Designing a minibinder against Protein SprT-like

Target sequence: MKLPSDIELFELVDKLSLTYFNKHFIDKVYFNTRLRTTGGRYLPSKRVIELNPKYVLESNKEEFYGIIKHELCHYHLHIEGKGYKHGDRDFKELLKATGSPRHCSPLPSQQREYRYKYQCIQCGFVYKRVRKVNMRKYRCGKCRGSLKEI

Starting binder, 94 residues: GVKYINPYEPELAELQDEFIKKAKDVADSDEDPEELADKLEDMLEKAAQNEAGLKKFEARMKKFLAKQNPKMRALGKKYMPKFQKLLKKMIAVQ

The predicted pose of the binder on its target:
């Protein structure tokens, strides 16, 4: 899926807010690339929804919209002075009433697949990594020798 | 400059995953293990850099665990020494 612009994202969040909560979203929403396992979060002190862009890039519309609805449960309850935390009765009831998910599904990129292996040519230690290592910049952490890909 | 690939990084990742999986099993309905996972990842990244980071990790985890249900606290007590031992090894690489 294509990552929406800031304006498109706001319009999407407001549309979902009207559809499922019968209320406008009137605060700020943006993508935060530093979110790793969380699909999104609501920051009460700033009244901001942050969303994980990987749930657009690596997942589907249904999953991404579910994350938005989850955060909107926090948002609307918070601004109305109700119990807005995951353990609060108001929150659990609103999740159920809006069909909003409690947890997002794991993404492919969140699965640890050690696709790359390297061996120190000096001490023989084998390193496994999820991501490719720049062997020009990195040496063995055990003996400082050079690495080869195996 | 030249950097060193840390031999303990996959072991730390696996320990973290094991802890979070078990934390999800014992979490009360008002606990958020996904948020814990993100916070733990950040704390471990900083803790692996130097002794000051390790000290902050230890203090933060103690504070967090003090507020959790008894099963979560027991889990933390079991895993905290494992994290400390591994993080010290990672710091020594640098």
């Amino acid at each position: 899926m294509k990552l929406p612009s800031d304006i498109e994202l706001f319009e999407l969040v407001d549309k979902l807010s009207l559809t499922y909560f019968n209320k406008h979203f009137i605060d700020k929403v943006y993508f935060n690339t530093r979110l790793r396992t969380t699909g999104g979060r609501y920051l009460p002190s700033k009244r901001v929804i942050e969303l994980n862009p990987k749930y657009v890039l690596e997942s589907n519309k249904e999953e991404f919209y579910g994350i938005i609805k989850h955060e909107l449960c926090h948002y609307h309850l918070h601004i109305e002075g109700k119990g807005y935390k995951h353990g609060d009765r108001d929150f659990k009831e609103l999740l159920k009433a809006t069909g909003s998910p409690r947890h997002c599904s794991p993404l492919p990129s969140q699965q640890r697949e050690y696709r790359y292996k390297y061996q120190c040519i000096q001490c023989g230690f084998v390193y496994k990594r999820v991501r490719k290592v720049n062997m020009r910049k990195y040496r063995c952490g055990k003996c400082r020798g050079s690495l080869k890909e195996i | 400059g030249v950097k060193y690939i840390n031999p303990y990084e996959p072991e730390l990742a696996e320990l973290q995953d094991e802890f979070i999986k078990k934390a999800k099993d014992v979490a009360d309905s008002d606990e958020d293990p996904e948020e814990l996972a993100d916070k733990l990842e950040d704390m471990l990244e900083k803790a692996a850099q130097n002794e000051a980071g390790l000290k902050k990790f230890e203090a933060r985890m103690k504070k967090f665990l003090a507020k959790q249900n008894p099963k979560m606290r027991a889990l933390g007590k079991k895993y905290m020494p494992k994290f400390q031992k591994l993080l010290k090894k990672m710091i020594a690489v640098q």

The starting binder's first strand pairs with the target's backbone at Lys137, Arg139 and Gly141, near a hydrophobic patch around target Tyr127. Its first helix passes target Arg112, Tyr114 and Arg129, and its second reaches the target loop from Arg36 to Thr38. All structures and outcomes here are model predictions, plausible but untested by experiment.

Candidate 1. I5L with P10E ranks higher and becomes the working design. Binder Leu5 keeps the strand's backbone hydrogen bonds and still rests against target Tyr127, Val133 and Leu147, exchanging Arg129 and Cys140 for Tyr138. In the first helix, binder Glu10 retains proline's contact with target Tyr114 and adds Lys128, a suitable neighbour for an acid. Either substitution could account for the gain.

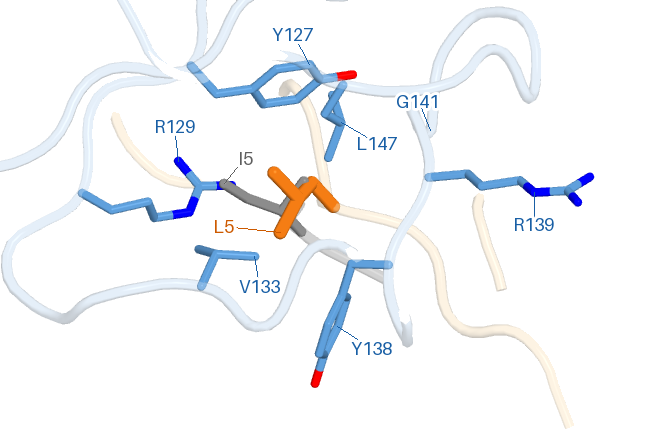
I5L beside target Tyr127, Val133, Tyr138 and Leu147, with the old side chain gray, the new one orange and target residues blue. Throughout, dashed lines are the polar contacts of just the one model drawn; a bond that most other predictions lack is treated as absent in the text.

Candidate 2. Together, A13L, D30N and P33L are predicted to be helpful, and all are carried forward. In the second helix, binder residue 30 gives up a salt bridge to target Lys85 and, as asparagine, hydrogen-bonds to target Glu71 and the Gly40 backbone. A neutral amide should tolerate Glu71 better than an acid would. Binder Leu33 meets target Thr37 and Thr38, where proline had no lasting contact, while binder Leu13 stays against target Arg112. Binder Lys24 also gains hydrogen bonds to target Thr37, suggesting that this region has resettled.

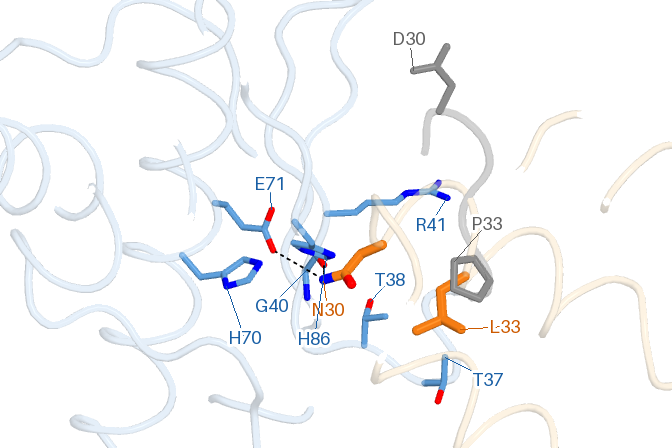
D30N and P33L near target Thr37, Thr38, Gly40 and Glu71, with the old binder superimposed on the new pose.

Candidate 3. Q16F and E31Q are predicted to be harmless but bring no gain, so the working design stands. Binder residue 16 only grazes target Arg112, even as an aromatic ring. Binder residue 31 leans on target Leu43 with or without its charge.

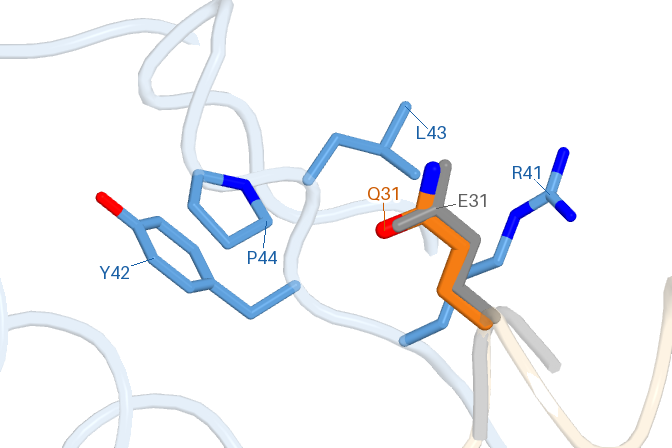
E31Q beside target Arg41, Tyr42, Leu43 and Pro44.

Candidate 4. With L5Y, E10Q and E34K, the design ranks far lower. No reliable pose emerges, so the new contacts cannot be read. Tyrosine may be too large for the patch that binder Leu5 occupies. Lysine also cannot accept hydrogen bonds as binder Glu34 presumably does from the backbone of target Arg36, Thr37 and Thr38.

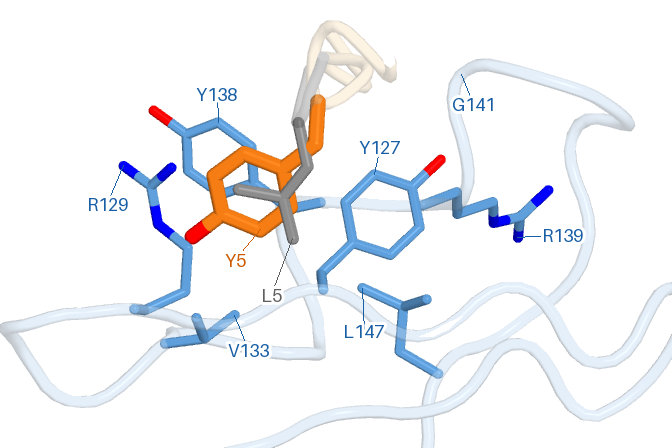
L5Y with target Tyr127, Val133, Tyr138 and Leu147.

Candidate 5. The pair L5A and E34L is predicted to be very harmful. Binder Ala5 preserves the strand pairing and touches target Tyr127, but falls short of Val133, Tyr138 and Leu147. Binder Leu34 keeps only a contact with target Thr38 and loses the glutamate's hydrogen bonds. Both ends of the interface are probably weakened, in unknown proportions.

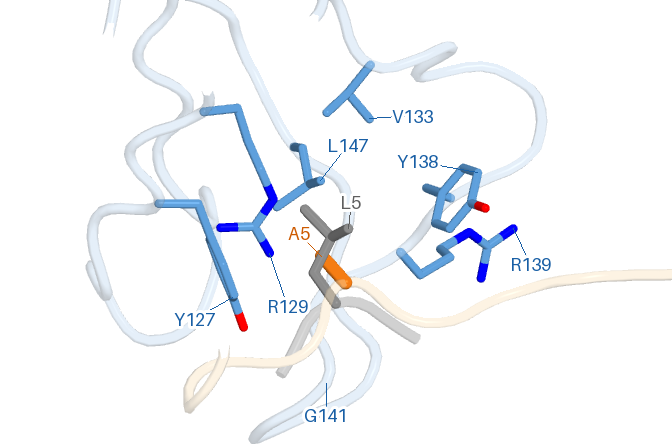
L5A with target Tyr127, Val133, Tyr138 and Leu147.

Candidate 6. Combining P7E, E14I and E31Q ranks lower. In the loop after the strand, binder Glu7 makes a salt bridge to target Lys142 but loses Tyr127, perhaps a poor trade on an aromatic surface. Binder residue 14 remains at the fringe of target Tyr114, and binder Gln31 this time drifts off target Leu43.

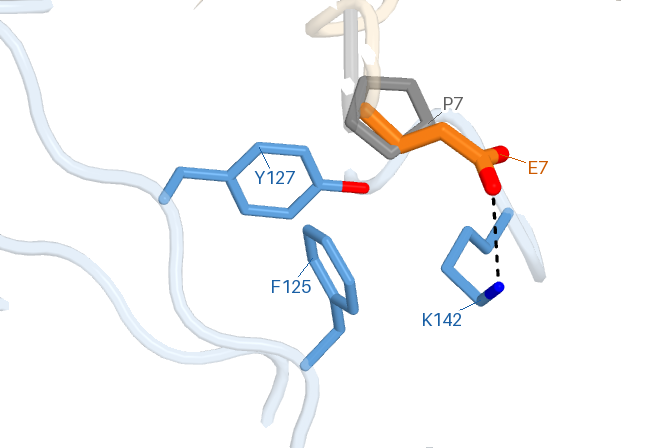
P7E among target Phe125, Tyr127 and Lys142.

Candidate 7. E10R, L13E and D25P leave the ranking essentially unchanged and are not kept. Binder Arg10 still lies against target Tyr114 and Lys128, though it brings positive charge close to the lysine. Binder Glu13 keeps target Arg112 and adds a hydrogen bond to Tyr114, which may compensate. Binder residue 25 stays marginal to target Arg102 and His103.

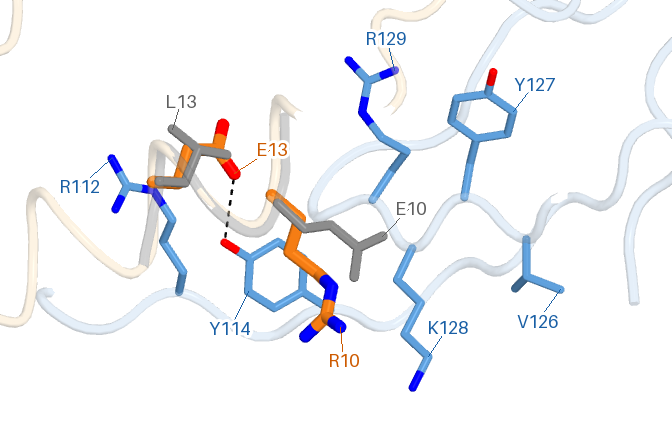
E10R and L13E near target Arg112, Tyr114 and Lys128.

Candidate 8. The model predicts that K3Q, E10K and D17Q are harmful together. Binder Gln3 keeps the strand pairing and adds a hydrogen bond to target Tyr138. However, binder Lys10 loses the glutamate's hydrogen bond to the target Lys128 backbone, and binder Gln17 loses the salt bridge to target Arg112. Removing both acids from a helix facing basic residues is a plausible cause.

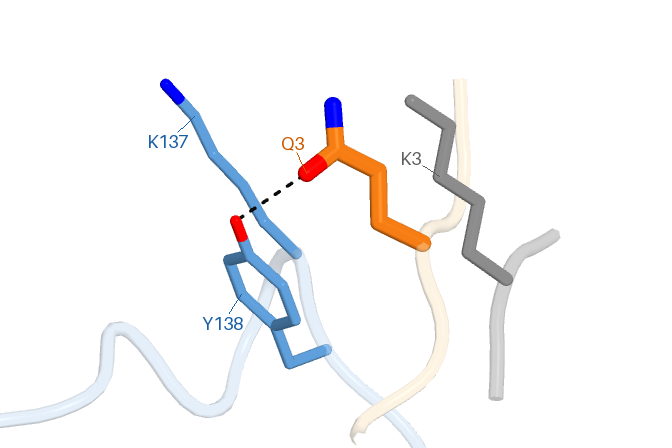
K3Q beside target Lys137 and Tyr138.

Candidate 9. P7M, Q16G and A27Y rank lower than the working design. Binder Met7 holds target Phe125 and Lys142 but, like glutamate, misses Tyr127. Binder Gly16 loses a faint contact with target Arg112 and may loosen its helix. In the loop between the first two helices, binder Tyr27 rests on target His86 in place of alanine's backbone hydrogen bond.

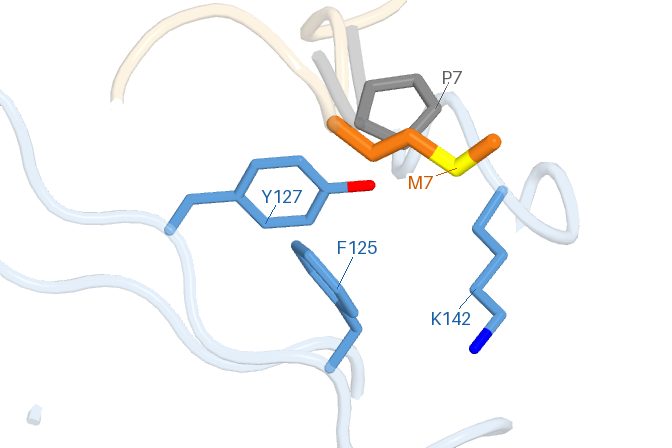
P7M among target Phe125, Tyr127 and Lys142.

Candidate 10. N6V, D25G and A27Q are predicted to be harmful, for reasons the contacts leave unclear. Binder Val6 keeps the backbone hydrogen bond to target Arg129, binder Gly25 remains peripheral, and binder Gln27 bonds through its backbone to target Arg102 as well as His86. Elsewhere, binder Lys24 loses a hydrogen bond to target Thr37.

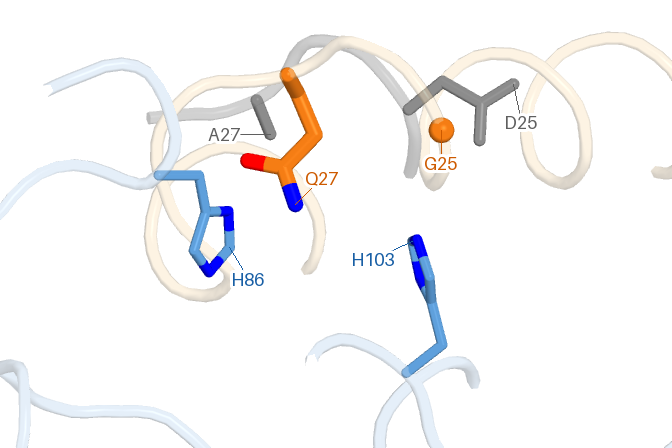
A27Q and D25G near target His86 and His103.

Candidate 11. V2I, E31G and D38T make no appreciable difference and are left behind. Binder Ile2 lies against target Arg139 as valine does. Binder Gly31 gives up target Leu43, and binder Thr38 loses a glancing contact with target Arg36. Neither lost contact seems to carry much weight.

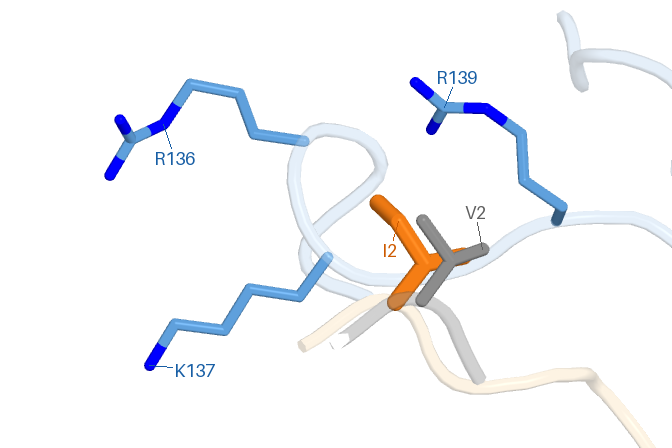
V2I beside target Arg136, Lys137 and Arg139.

Candidate 12. A design carrying N6H, E10I and E34D ranks far lower. Binder His6 loses the backbone hydrogen bond to target Arg129, and binder Ile10 keeps target Tyr114 but not Lys128. Binder Asp34 still bonds to target Arg36 and Thr37 but no longer reaches Thr38. Charge alone may be insufficient here, although the other substitutions could share the blame.

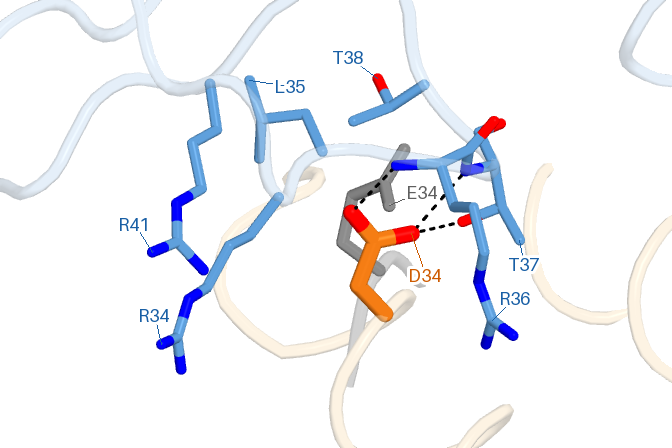
E34D against target Leu35, Arg36, Thr37 and Thr38.

Candidate 13. E9P, E34D and D38E together rank lower. Binder Pro9 loses the glutamate's packing and salt bridge with target Arg129, and binder Glu38 finds no stable partner. Binder Asp34 now engages target Thr38 and Arg41 but abandons the loop's backbone. Again, the shorter acid reproduces only part of glutamate's network.

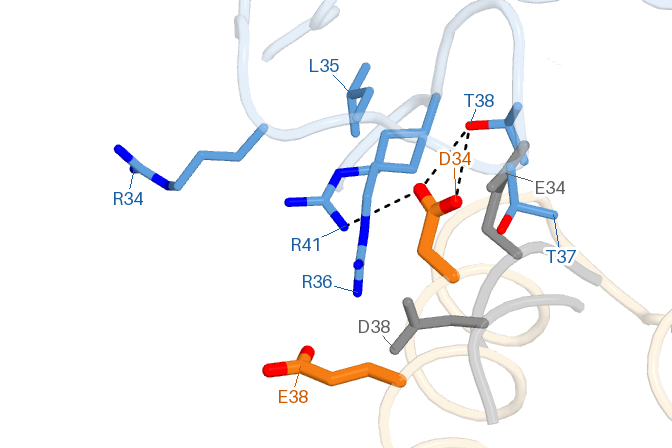
E34D and D38E near target Arg36, Thr37, Thr38 and Arg41.

Candidate 14. K3Y with E9H is predicted to be neutral, and the working design stays. Binder Tyr3 pairs with target Lys137 and Arg139 through its backbone and touches Tyr138, just as lysine does. Binder His9 remains against target Arg129 without the salt bridge, suggesting that this charge pair is dispensable.

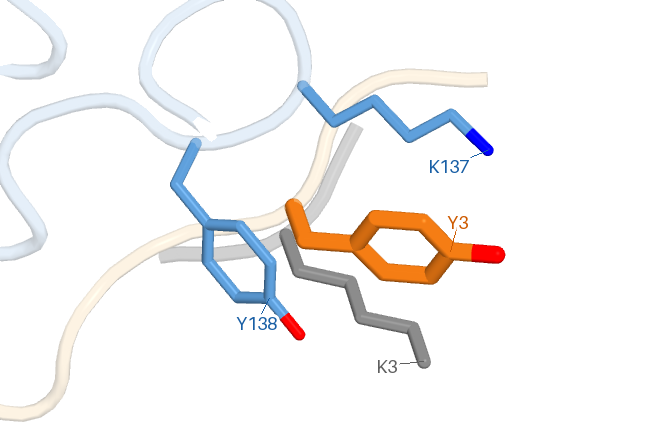
K3Y beside target Lys137 and Tyr138.

Candidate 15. Introducing N6Y, P7L and D28Q is predicted to be very harmful, yet the contacts explain little of it. Binder Tyr6 keeps the backbone bond to target Arg129, and binder Leu7 retains target Phe125, Tyr127 and Lys142. Binder Gln28 still pairs with the target His86 backbone, trading another bond to His86 for one to Gly87. Losing an acid beside target Lys85, or altering the binder's loop shapes, might contribute.

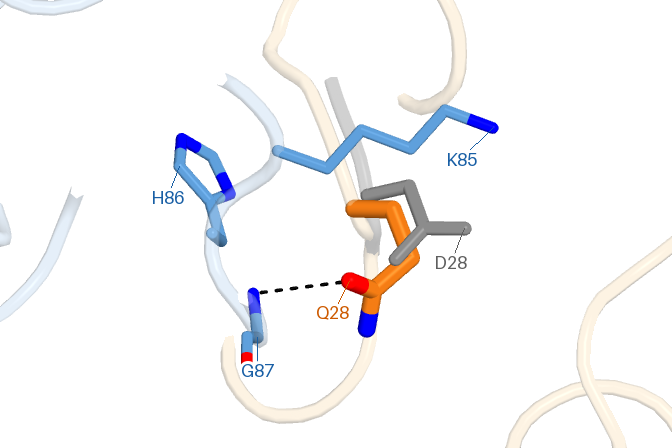
D28Q beside target Lys85, His86 and Gly87.

Candidate 16. P7I, E9Q and K39M rank higher and are adopted. Binder Ile7 covers target Phe125, Tyr127 and Lys142, as proline does, and its branched hydrocarbon may fit them better. Binder Gln9 stays against target Arg129 without a salt bridge. Binder residue 39 has no persistent target contact before or after, though nearby binder Ala37 now meets target Arg36. No single substitution can be credited.

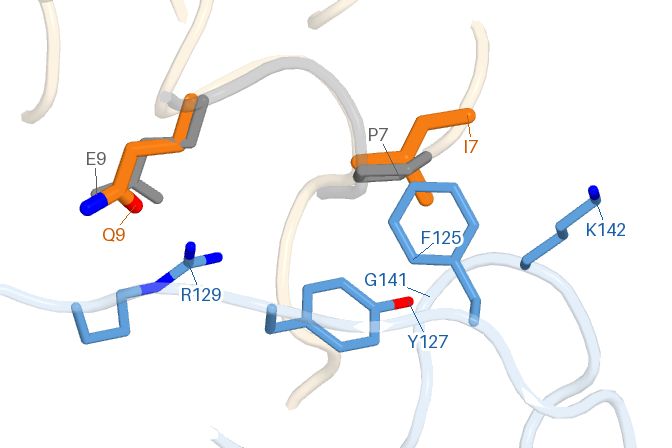
P7I and E9Q near target Phe125, Tyr127, Arg129 and Lys142.

The best design is candidate 16, which ranks far above the start and has a confidently predicted interface. It carries I5L, P7I, E9Q, P10E, A13L, D30N, P33L and K39M.

Final sequence: GVKYLNIYQEELLELQDEFIKKAKDVADSNEDLEELADMLEDMLEKAAQNEAGLKKFEARMKKFLAKQNPKMRALGKKYMPKFQKLLKKMIAVQ

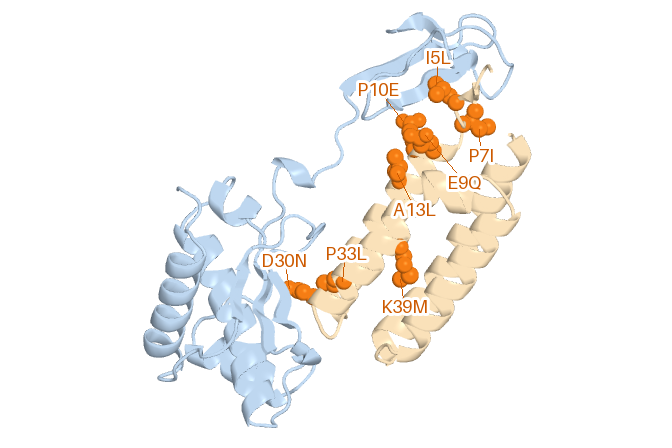
The whole final complex, with the target pale blue, the binder pale orange and side chains that differ from the start as orange spheres.

Because substitutions always came in groups, the preferences at each position are inferences. The predictions favor a binder strand paired with target Lys137, Arg139 and Gly141, with a medium aliphatic side chain such as leucine at binder position 5 filling the patch of target Tyr127, Val133, Tyr138 and Leu147. Binder position 7 does best with isoleucine spanning target Phe125 and Tyr127, though leucine shows that making these contacts is no guarantee. Along the first helix, the favored design keeps binder Glu10 near target Lys128 and binder Asp17 against target Arg112, while binder position 9 can touch target Arg129 without a charge.

At the other end, the predictions favor binder Glu34 hydrogen-bonded to the target's Arg36 to Thr38 loop, supported by binder Lys24 and Leu33. They also favor a neutral amide at binder position 30, facing target Gly40 and Glu71, and binder Asp28 beside target Lys85 and His86. Binder positions 2, 3 and 31 appear more forgiving. The predictions argue against a tiny or bulky residue at binder position 5, and against replacing binder Asn6 or Glu34, since every candidate that does so ranks lower.